# Shaping a minibinder against RimP

The target is RimP from Bacteroidota, a factor that helps the small ribosomal subunit mature. Its binding site spans a helix, neighbouring strands and several loops, mixing hydrophobic side chains, charges and exposed backbone.

Target sequence, possibly a single domain: MNLEQKAANIRQMAEELISKDADAFLVDIKLKPGNNIQVFVDGDAGMPISRCIAYNRALYKQIEEAAMFNEGDFSLEVSSPGLEEPLKLTRQYLKNIGRPVEVLLKDGRKVNGKLLAAGETEVTVEETRGKGKKQEVLQHTLAYADIKSTKIQIVFN

Starting 63-residue minibinder: MSEIERILERLYDELGAAQRRRSDAAIERQFFNMAQAEFGGTQSAEELREQVRRLIRELRRRQ

The two are predicted to dock like this:
């Protein structure tokens, strides 16, 4: 079984495992050199470390039972994306409606504002410009195709 | 020991041999991402990175 086939099988295993929890979803899978498998999972209301541990245990066992690698010849990381990681899926945008975001567009522009909505092809961001009485509120509709990255902005208070 | 450190210590205890053989940087990245996702609203990224680094060094030393 070549690397591409292994990745596809592991993705299918992860999707089946995660789908048992309606509020969870697979974000991404990366198969790195040295048989290092990274599975990124998220949840609509968050993804606690304890659930990542449970997924890791179950998925590791399935990969072992499928005999895709020699014994002990792979590592498996199941983790949630950090808040500094760009959003990738519509479901991630949906769970973060109401949060401040920075959208970097492919043309180089940045839009900072509150994520108001996420559709199948676009998102809506409310930008507030200026301060005090001179504030302006602008609504941006941004197609995913024009977005290079969207990151959650965290306010610490 | 903070709540974050207790949870991350539990995560470390769950690592298998292959996962523990990863570089410190790889483990720190994993732990930081997971800690930020769960606790990022209450601590800065800089604070979390330092906590994660310190914890991983301590846990490695105990092995």
């Amino acid at each position: 079984m070549n690397l591409e086939q292994k990745a596809a099988n592991i993705r299918q295993m992860a999707e089946e495992l995660i789908s048992k929890d309606a509020d969870a979803f697979l974000v991404d899978i990366k198969l790195k050199p040295g048989n290092n498998i990274q599975v990124f999972v998220d949840g609509d209301a968050g993804m606690p470390i304890s659930r990542c541990i449970a997924y890791n245990r179950a998925l590791y066992k399935q990969i072992e039972e499928a005999a895709m690698f020699n014994e002990g010849d792979f590592s498996l990381e199941v983790s949630s994306p950090g808040l500094e990681e760009p959003l990738k899926l519509t479901r991630q945008y949906l769970k973060n409606i109401g949060r401040p975001v920075e959208v970097l567009l492919k043309d180089g522009r940045k839009v900072n504002g509150k994520l108001l909505a996420a559709g199948e092809t676009e998102v809506t961001v409310e930008e507030t410009r200026g301060k005090g009485k001179k504030q302006e509120v602008l609504q941006h509709t941004l197609a995913y195709a024009d977005i290079k990255s969207t990151k959650i902005q965290i306010v610490f208070n | 020991m903070s709540e974050i450190e207790r949870i991350l210590e539990r995560l470390y205890d769950e690592l298998g041999a292959a996962q523990r053989r990863r570089s410190d940087a790889a483990i720190e990245r994993q732990f930081f991402n997971m800690a930020q996702a769960e606790f990022g609203g209450t601590q800065s990224a800089e604070e979390l990175r330092e906590q994660v680094r310190r914890l991983i060094r301590e846990l490695r030393r105990r092995q």

Every structure and binding outcome here is a prediction, with no measurement behind it. Each trial alters the current lead, the best design so far, and its substitutions are kept only if they improve on it. Target residues are labelled "RimP" or "target"; all others belong to the binder.

## Around the target's strand and loops

In trial 1, the p.Arg22Met and p.Gln43Glu variant is predicted to bind far worse. Both positions lie in loops: Arg22 forms a salt bridge with RimP Glu77, while Gln43 only grazes RimP Phe156. Methionine cannot keep that charge pair, a plausible cost, but the variant has no reliable placement to inspect.

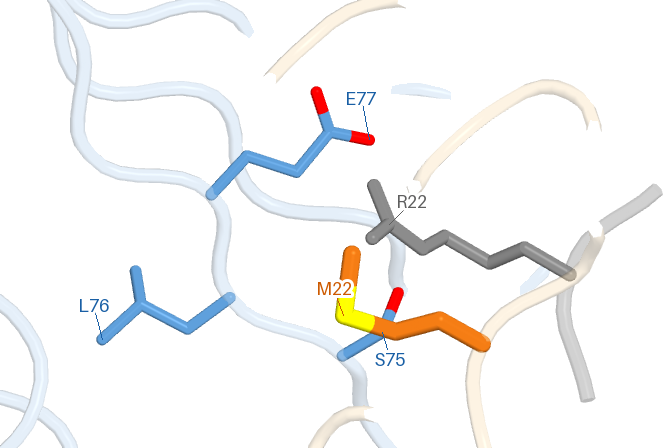
The p.Arg22Met site, with the old side chain gray, the new one orange, and RimP Ser75, Leu76 and Glu77 blue. Here and below, any dashes link polar atoms that lie close in one sampled model; the description keeps to bonds found in a majority of the models.

In trial 2, the computed effect of p.Arg29Asn and p.Gln36Arg on binding is strongly negative. In helix 2, Arg29 pairs with RimP Glu77, and Gln36 hydrogen-bonds to the backbone of RimP Leu83 and Glu84. No convincing complex emerges. Asparagine lacks arginine's charge and reach, and arginine may fit poorly where glutamine lies.

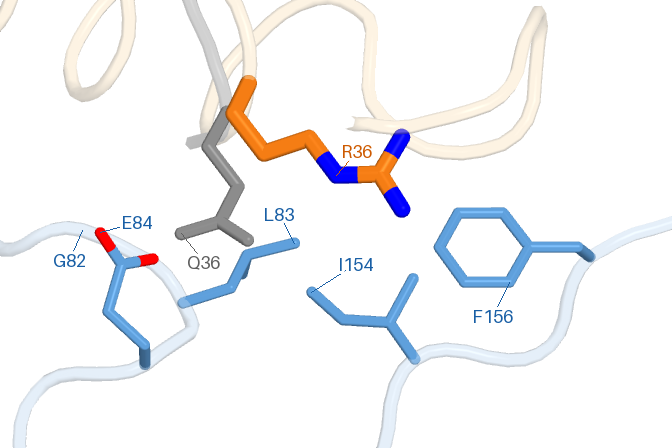
The p.Gln36Arg site beside RimP Gly82, Leu83 and Glu84.

In silico, trial 3's p.Arg21Lys and p.Gly41Asp should greatly raise affinity. Loop residue 21 brushes RimP Gly72 both before and after. In the other loop, Gly41 has no lasting contact, whereas Asp41 forms a salt bridge with RimP Arg99. Helix 1 also resettles, with Leu15 replacing Leu11 and Glu14 against RimP Ile53. The new charge pair is an attractive explanation, though neither substitution is tested alone. Both enter the current lead.

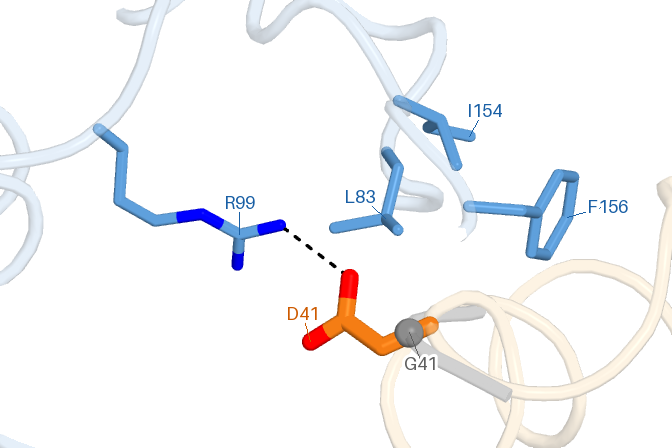
The p.Gly41Asp site with RimP Leu83, Arg99, Ile154 and Phe156.

## Facing the target's helix

In trial 4, modelled engagement of RimP by the p.Ile4Glu and p.Gln19Lys variant wanes sharply. Neither Ile4 in helix 1 nor loop residue Gln19 holds a steady target contact in the current lead, and the variant cannot be placed reliably. The contacts do not explain this loss.

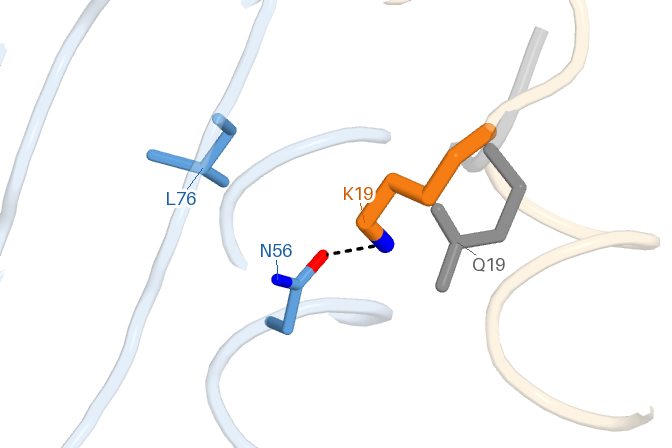
The p.Gln19Lys site near RimP Asn56 and Leu76.

When trial 5 applies p.Gln19Lys and p.Phe39Ala, binding is expected to weaken greatly. Phe39 in helix 2 lightly touches RimP Ile49, so removing its ring may strip away hydrophobic cover. However, this trial and the previous one share Lys19, and both lack a credible bound structure, so the lysine is also suspect.

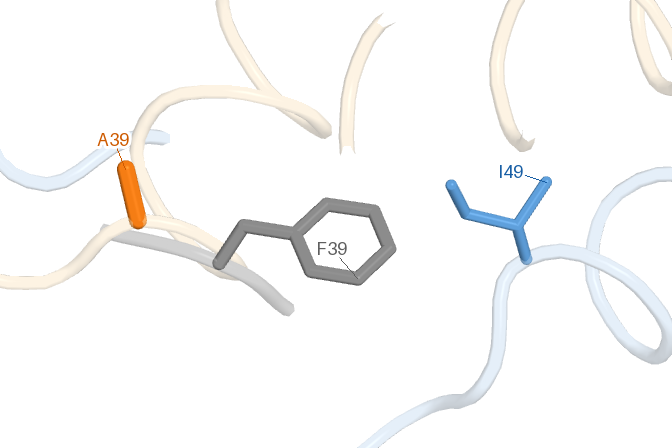
The p.Phe39Ala site beside RimP Ile49.

In trial 6, the p.Leu11Met and p.Lys21Ala variant is predicted to bind worse. Leu11 in helix 1 rests against RimP Ile49 and Ser50; the longer methionine keeps both and reaches RimP Ile53. Meanwhile, Ala21 gives up the light touch on RimP Gly72, and Leu15 leaves RimP Asn56. Extra packing at one position need not improve the whole interface.

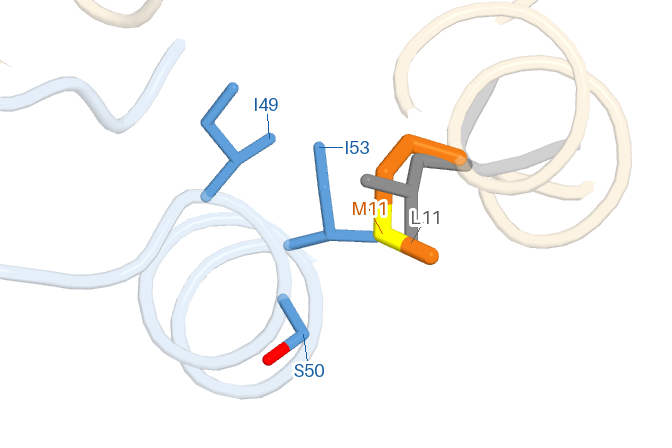
The p.Leu11Met site with RimP Ile49, Ser50 and Ile53.

In trial 7, the computed effect of p.Glu14Ile and p.Asp41Ile on binding is strongly negative. Glu14 in helix 1 shares a backbone hydrogen bond with RimP Arg57, and Asp41 pairs with RimP Arg99. The variant's placement is uncertain, but replacing acids near arginines with hydrophobic groups probably sacrifices electrostatic attraction.

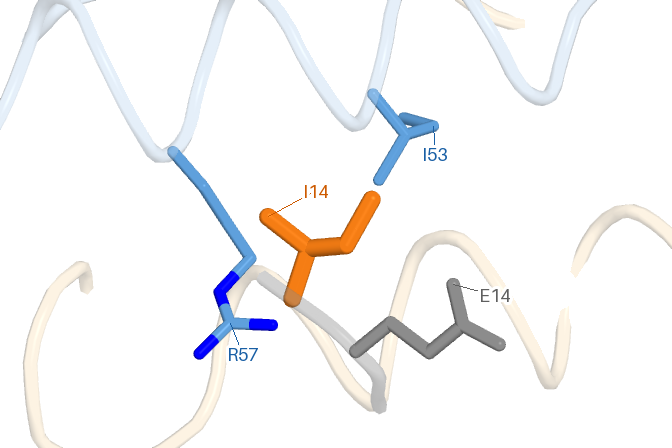
The p.Glu14Ile variant laid onto the earlier pose, with RimP Ile53 and Arg57.

In silico, trial 8's p.Met34Leu and p.Asp41Gly should greatly lower affinity. Met34 in helix 2 nestles among RimP Ile49, Cys52, Ile53 and Ser79. Branched leucine may fit there less well than flexible methionine, while glycine removes the partner of RimP Arg99. No dependable complex is available to distinguish these costs.

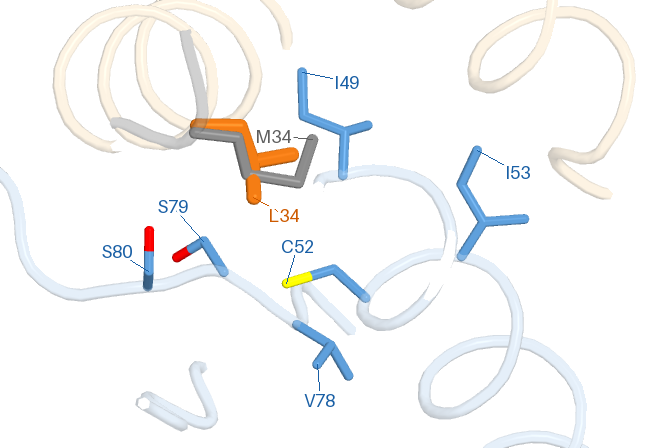
The p.Met34Leu site among RimP Ile49, Cys52, Ile53 and Ser79.

In trial 9, modelled engagement by the p.Leu11Pro and p.Gln30Met variant falls steeply. Gln30 in helix 2 lies against RimP Glu77 and hydrogen-bonds to RimP Asn56 and the backbone of RimP Val78. Methionine cannot reproduce those bonds, and proline probably distorts helix 1 where Leu11 meets RimP Ile49. Either could explain why no clear binding mode remains.

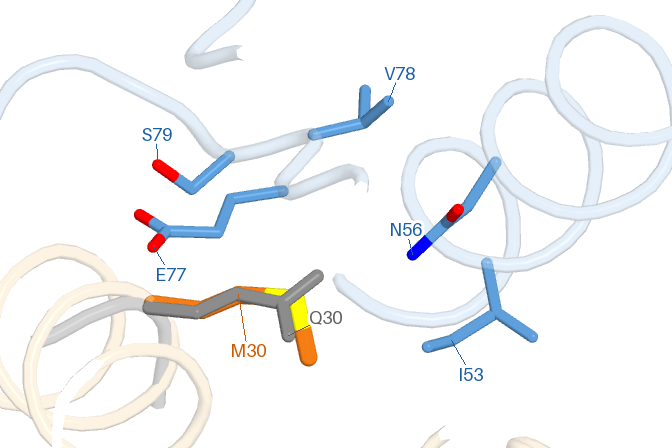
The p.Gln30Met site with RimP Asn56, Glu77 and Val78.

When trial 10 applies p.Ala26Phe and p.Glu38Arg, predicted binding weakens greatly. In helix 2, Ala26 skims RimP Glu77, and Glu38 lies against RimP Ile49, hydrogen-bonding to its backbone. A carboxylate suits the free backbone amides at the start of a helix, whereas arginine's side chain cannot accept such bonds. Phenylalanine may add crowding, although the variant's geometry is unresolved.

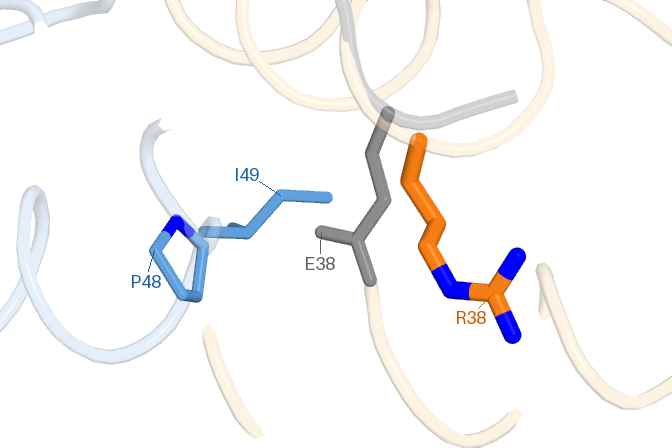
The p.Glu38Arg variant laid onto the earlier pose, with RimP Pro48 and Ile49.

In trial 11, the p.Leu11Tyr and p.Gln43Lys variant is predicted to bind about as well. Tyr11 trades RimP Ile49 and Ser50 for packing against RimP Ile53 and a hydrogen bond to RimP Asn56. Lys43 loses the faint contact with RimP Phe156. The binder shifts, giving Glu14 a salt bridge to RimP Arg57 but costing Leu15 its packing. Gains and losses appear to cancel, and the current lead stays.

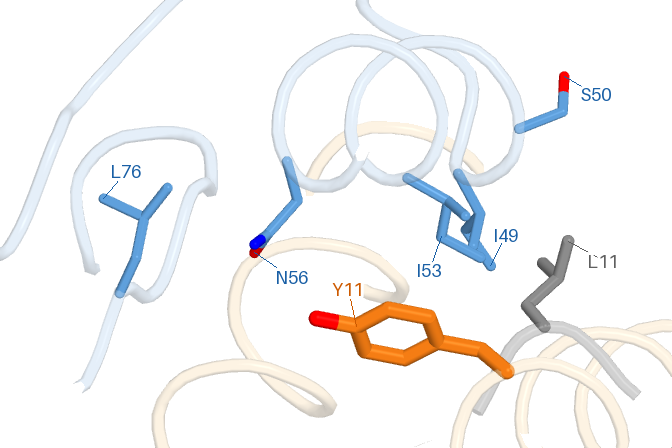
The p.Leu11Tyr site with RimP Ile49, Ser50, Ile53 and Asn56.

In trial 12, the computed effect of p.Leu8Glu and p.Glu14Arg on binding is strongly negative. In helix 1, Leu8 leans on RimP Ile49, but Glu8 finds no stable partner. Arg14 merely grazes RimP Arg57, without the backbone hydrogen bond, and Leu11 and Leu15 lose packing too. An acid beside a hydrophobic patch and two facing arginines could each loosen this helix.

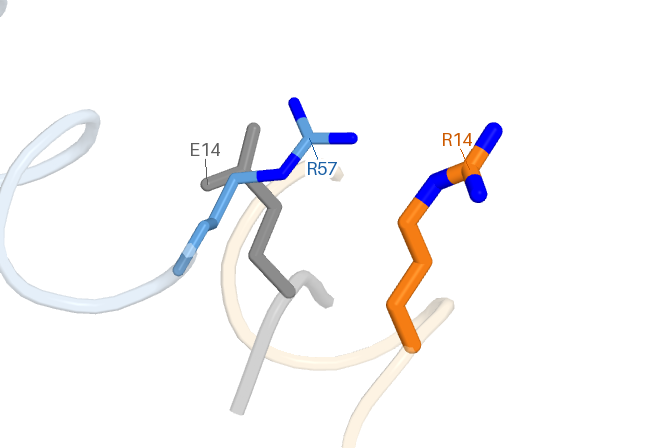
The p.Glu14Arg site beside RimP Arg57, with the old binder laid onto the new pose.

## The binder's helices and their connecting loops

In silico, trial 13's p.Asp13Arg and p.Ala45Pro should raise affinity. Position 13 in helix 1 has no steady target contact in either form. Ala45 just brushes RimP Glu84, whereas Pro45 settles against RimP Leu83 and Ile154. Proline is well tolerated at the start of a helix, here helix 3, and its ring plausibly suits this hydrophobic patch, though Arg13 may contribute indirectly.

Elsewhere, Lys21 gains a salt bridge to RimP Asp73, Phe32 meets RimP Leu83, and Asn33 hydrogen-bonds to RimP Ser79, while Gln36 loses its backbone bonds. Both substitutions join the current lead.

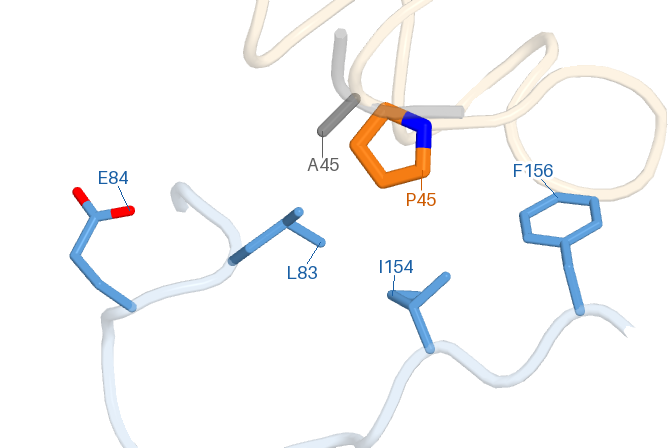
The p.Ala45Pro site with RimP Leu83, Glu84, Ile154 and Phe156.

In trial 14, modelled engagement by the p.Phe31Trp and p.Glu38Lys variant wanes sharply. Phe31 in helix 2 scarcely reaches RimP Ile53, and tryptophan may be too bulky there. Lysine cannot accept Glu38's hydrogen bond from the backbone of RimP Ile49. As in trial 10, a positive charge here accompanies the loss of any trustworthy complex.

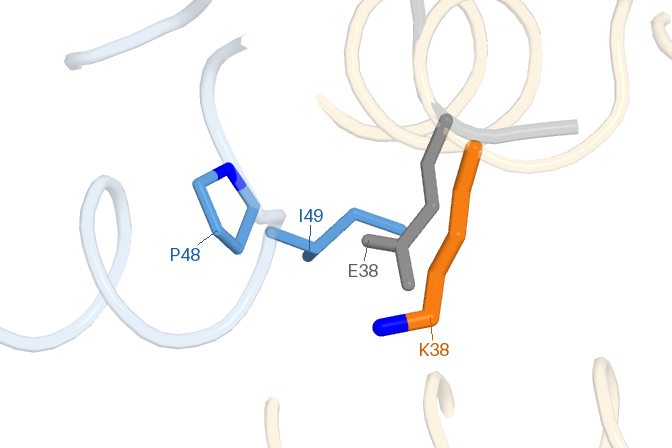
The p.Glu38Lys variant laid onto the earlier pose, with RimP Pro48 and Ile49.

When trial 15 applies p.Leu8Phe and p.Arg22Lys, binding is expected to weaken greatly. Both original residues now touch the target only lightly. Phe8 presses against RimP Ile49, and Lys22 meets RimP Ser75 and hydrogen-bonds to the backbone of RimP Leu76. Losses elsewhere may outweigh these gains: Leu11 leaves RimP Ser50, and the salt bridges from Arg20 to RimP Glu64 and from Lys21 to RimP Asp73 disappear.

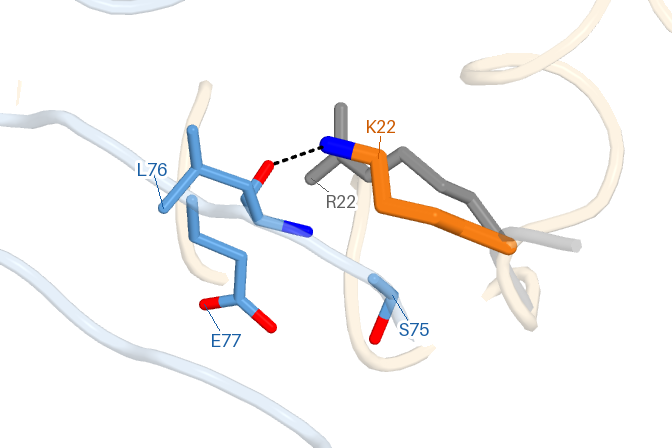
The p.Arg22Lys site beside RimP Ser75, Leu76 and Glu77.

In trial 16, the p.Lys21Ala and p.Phe32Gly variant is predicted to bind far worse. Ala21 loses the salt bridge to RimP Asp73, and Gly32 loses the packing against RimP Leu83. Glycine may also destabilize helix 2. Arg22 regains its pairing with RimP Glu77, but Arg20 and Asn33 lose polar contacts.

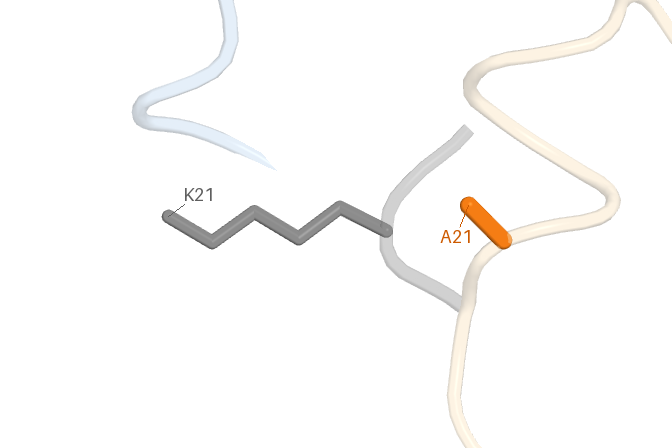
The p.Lys21Ala site, with the old binder laid onto the new pose and no target residue close enough to draw.

In trial 17, the computed effect of p.Leu11Tyr and p.Met34Leu on binding is strongly negative. The binder shifts, and Tyr11 leaves RimP Ser50 to lie against RimP Ile49, Ile53 and Val78, hydrogen-bonding to the valine's backbone. Leu34 keeps RimP Ile49 and Ser79 but loses RimP Cys52 and Ile53, and Leu15 loses its packing. Because Tyr11 is tolerated in trial 11 and both Leu34 variants fare badly, leucine is the likelier cause, though the backgrounds differ.

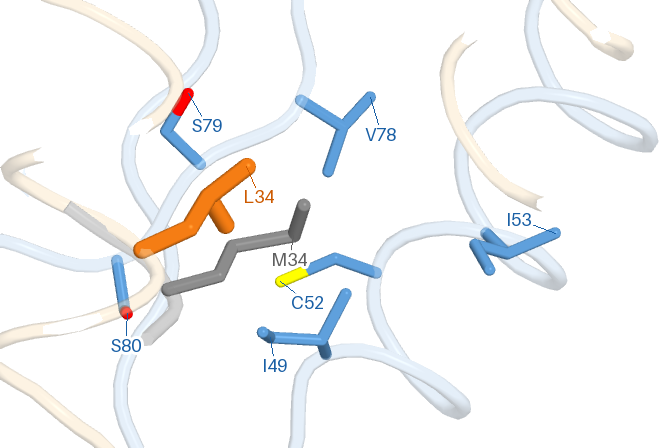
The p.Met34Leu site with RimP Ile49, Cys52, Ile53, Val78 and Ser79.

In silico, trial 18's p.Phe39Met and p.Pro45Ala should greatly lower affinity. Phe39 now sits against RimP Ile49, and Pro45 against RimP Leu83 and Ile154. The variant has no well-defined bound arrangement. Removing both rings may weaken two separate hydrophobic contacts at once.

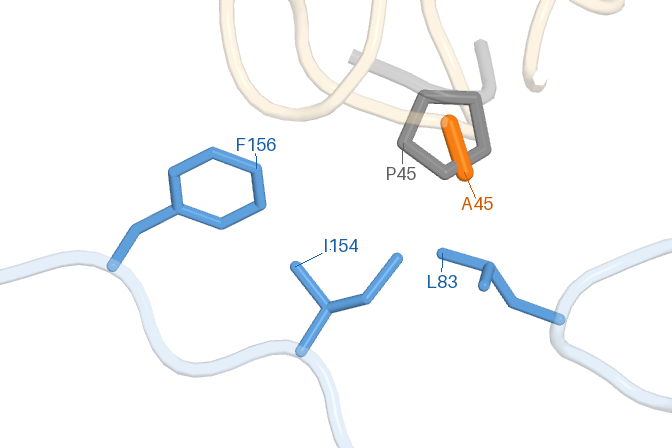
The p.Pro45Ala site with RimP Leu83, Ile154 and Phe156.

## The whole interface

The best design is that of trial 13, carrying p.Asp13Arg, p.Arg21Lys, p.Gly41Asp and p.Ala45Pro. It is predicted to bind far better than the starting design, and its interface is modelled with confidence.

Final sequence: MSEIERILERLYRELGAAQRKRSDAAIERQFFNMAQAEFGDTQSPEELREQVRRLIRELRRRQ

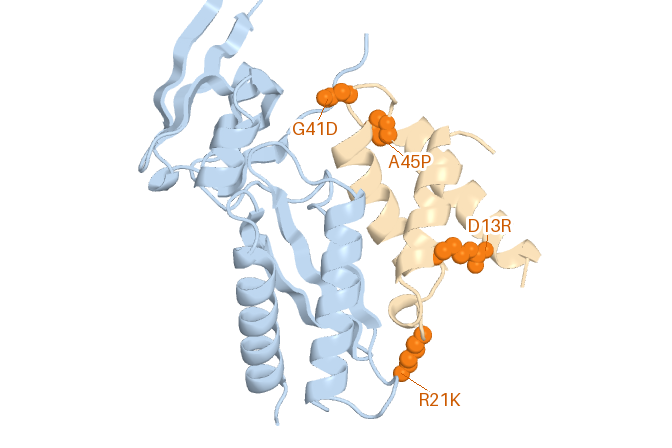
The final complex, with RimP pale blue, the binder pale orange, and side chains that differ from the start as orange spheres.

The predictions favor hydrophobic cover over two target patches. Around RimP Ile49 and Ile53, this comes from Leu11, Leu15, Phe39 and a flexible, unbranched Met34. Around RimP Leu83 and Ile154, it comes from the rings of Phe32 and Pro45.

They also favor hydrogen-bonding amides at positions 30 and 33, an acid at 38 for the backbone of RimP Ile49, and Glu14 near RimP Arg57. Basic residues at 20, 21 and 29 match RimP Glu64, Asp73 and Glu77, respectively. Asp41 appears worth keeping, although its salt bridge is not among the final design's steady contacts.

The predictions disfavor positive charge at 14 or 38, an acid at 8, lysine at 19, replacing Arg22, leucine at 34, and proline or glycine within the contacting helices. Because the substitutions come in pairs, each of these preferences remains an inference.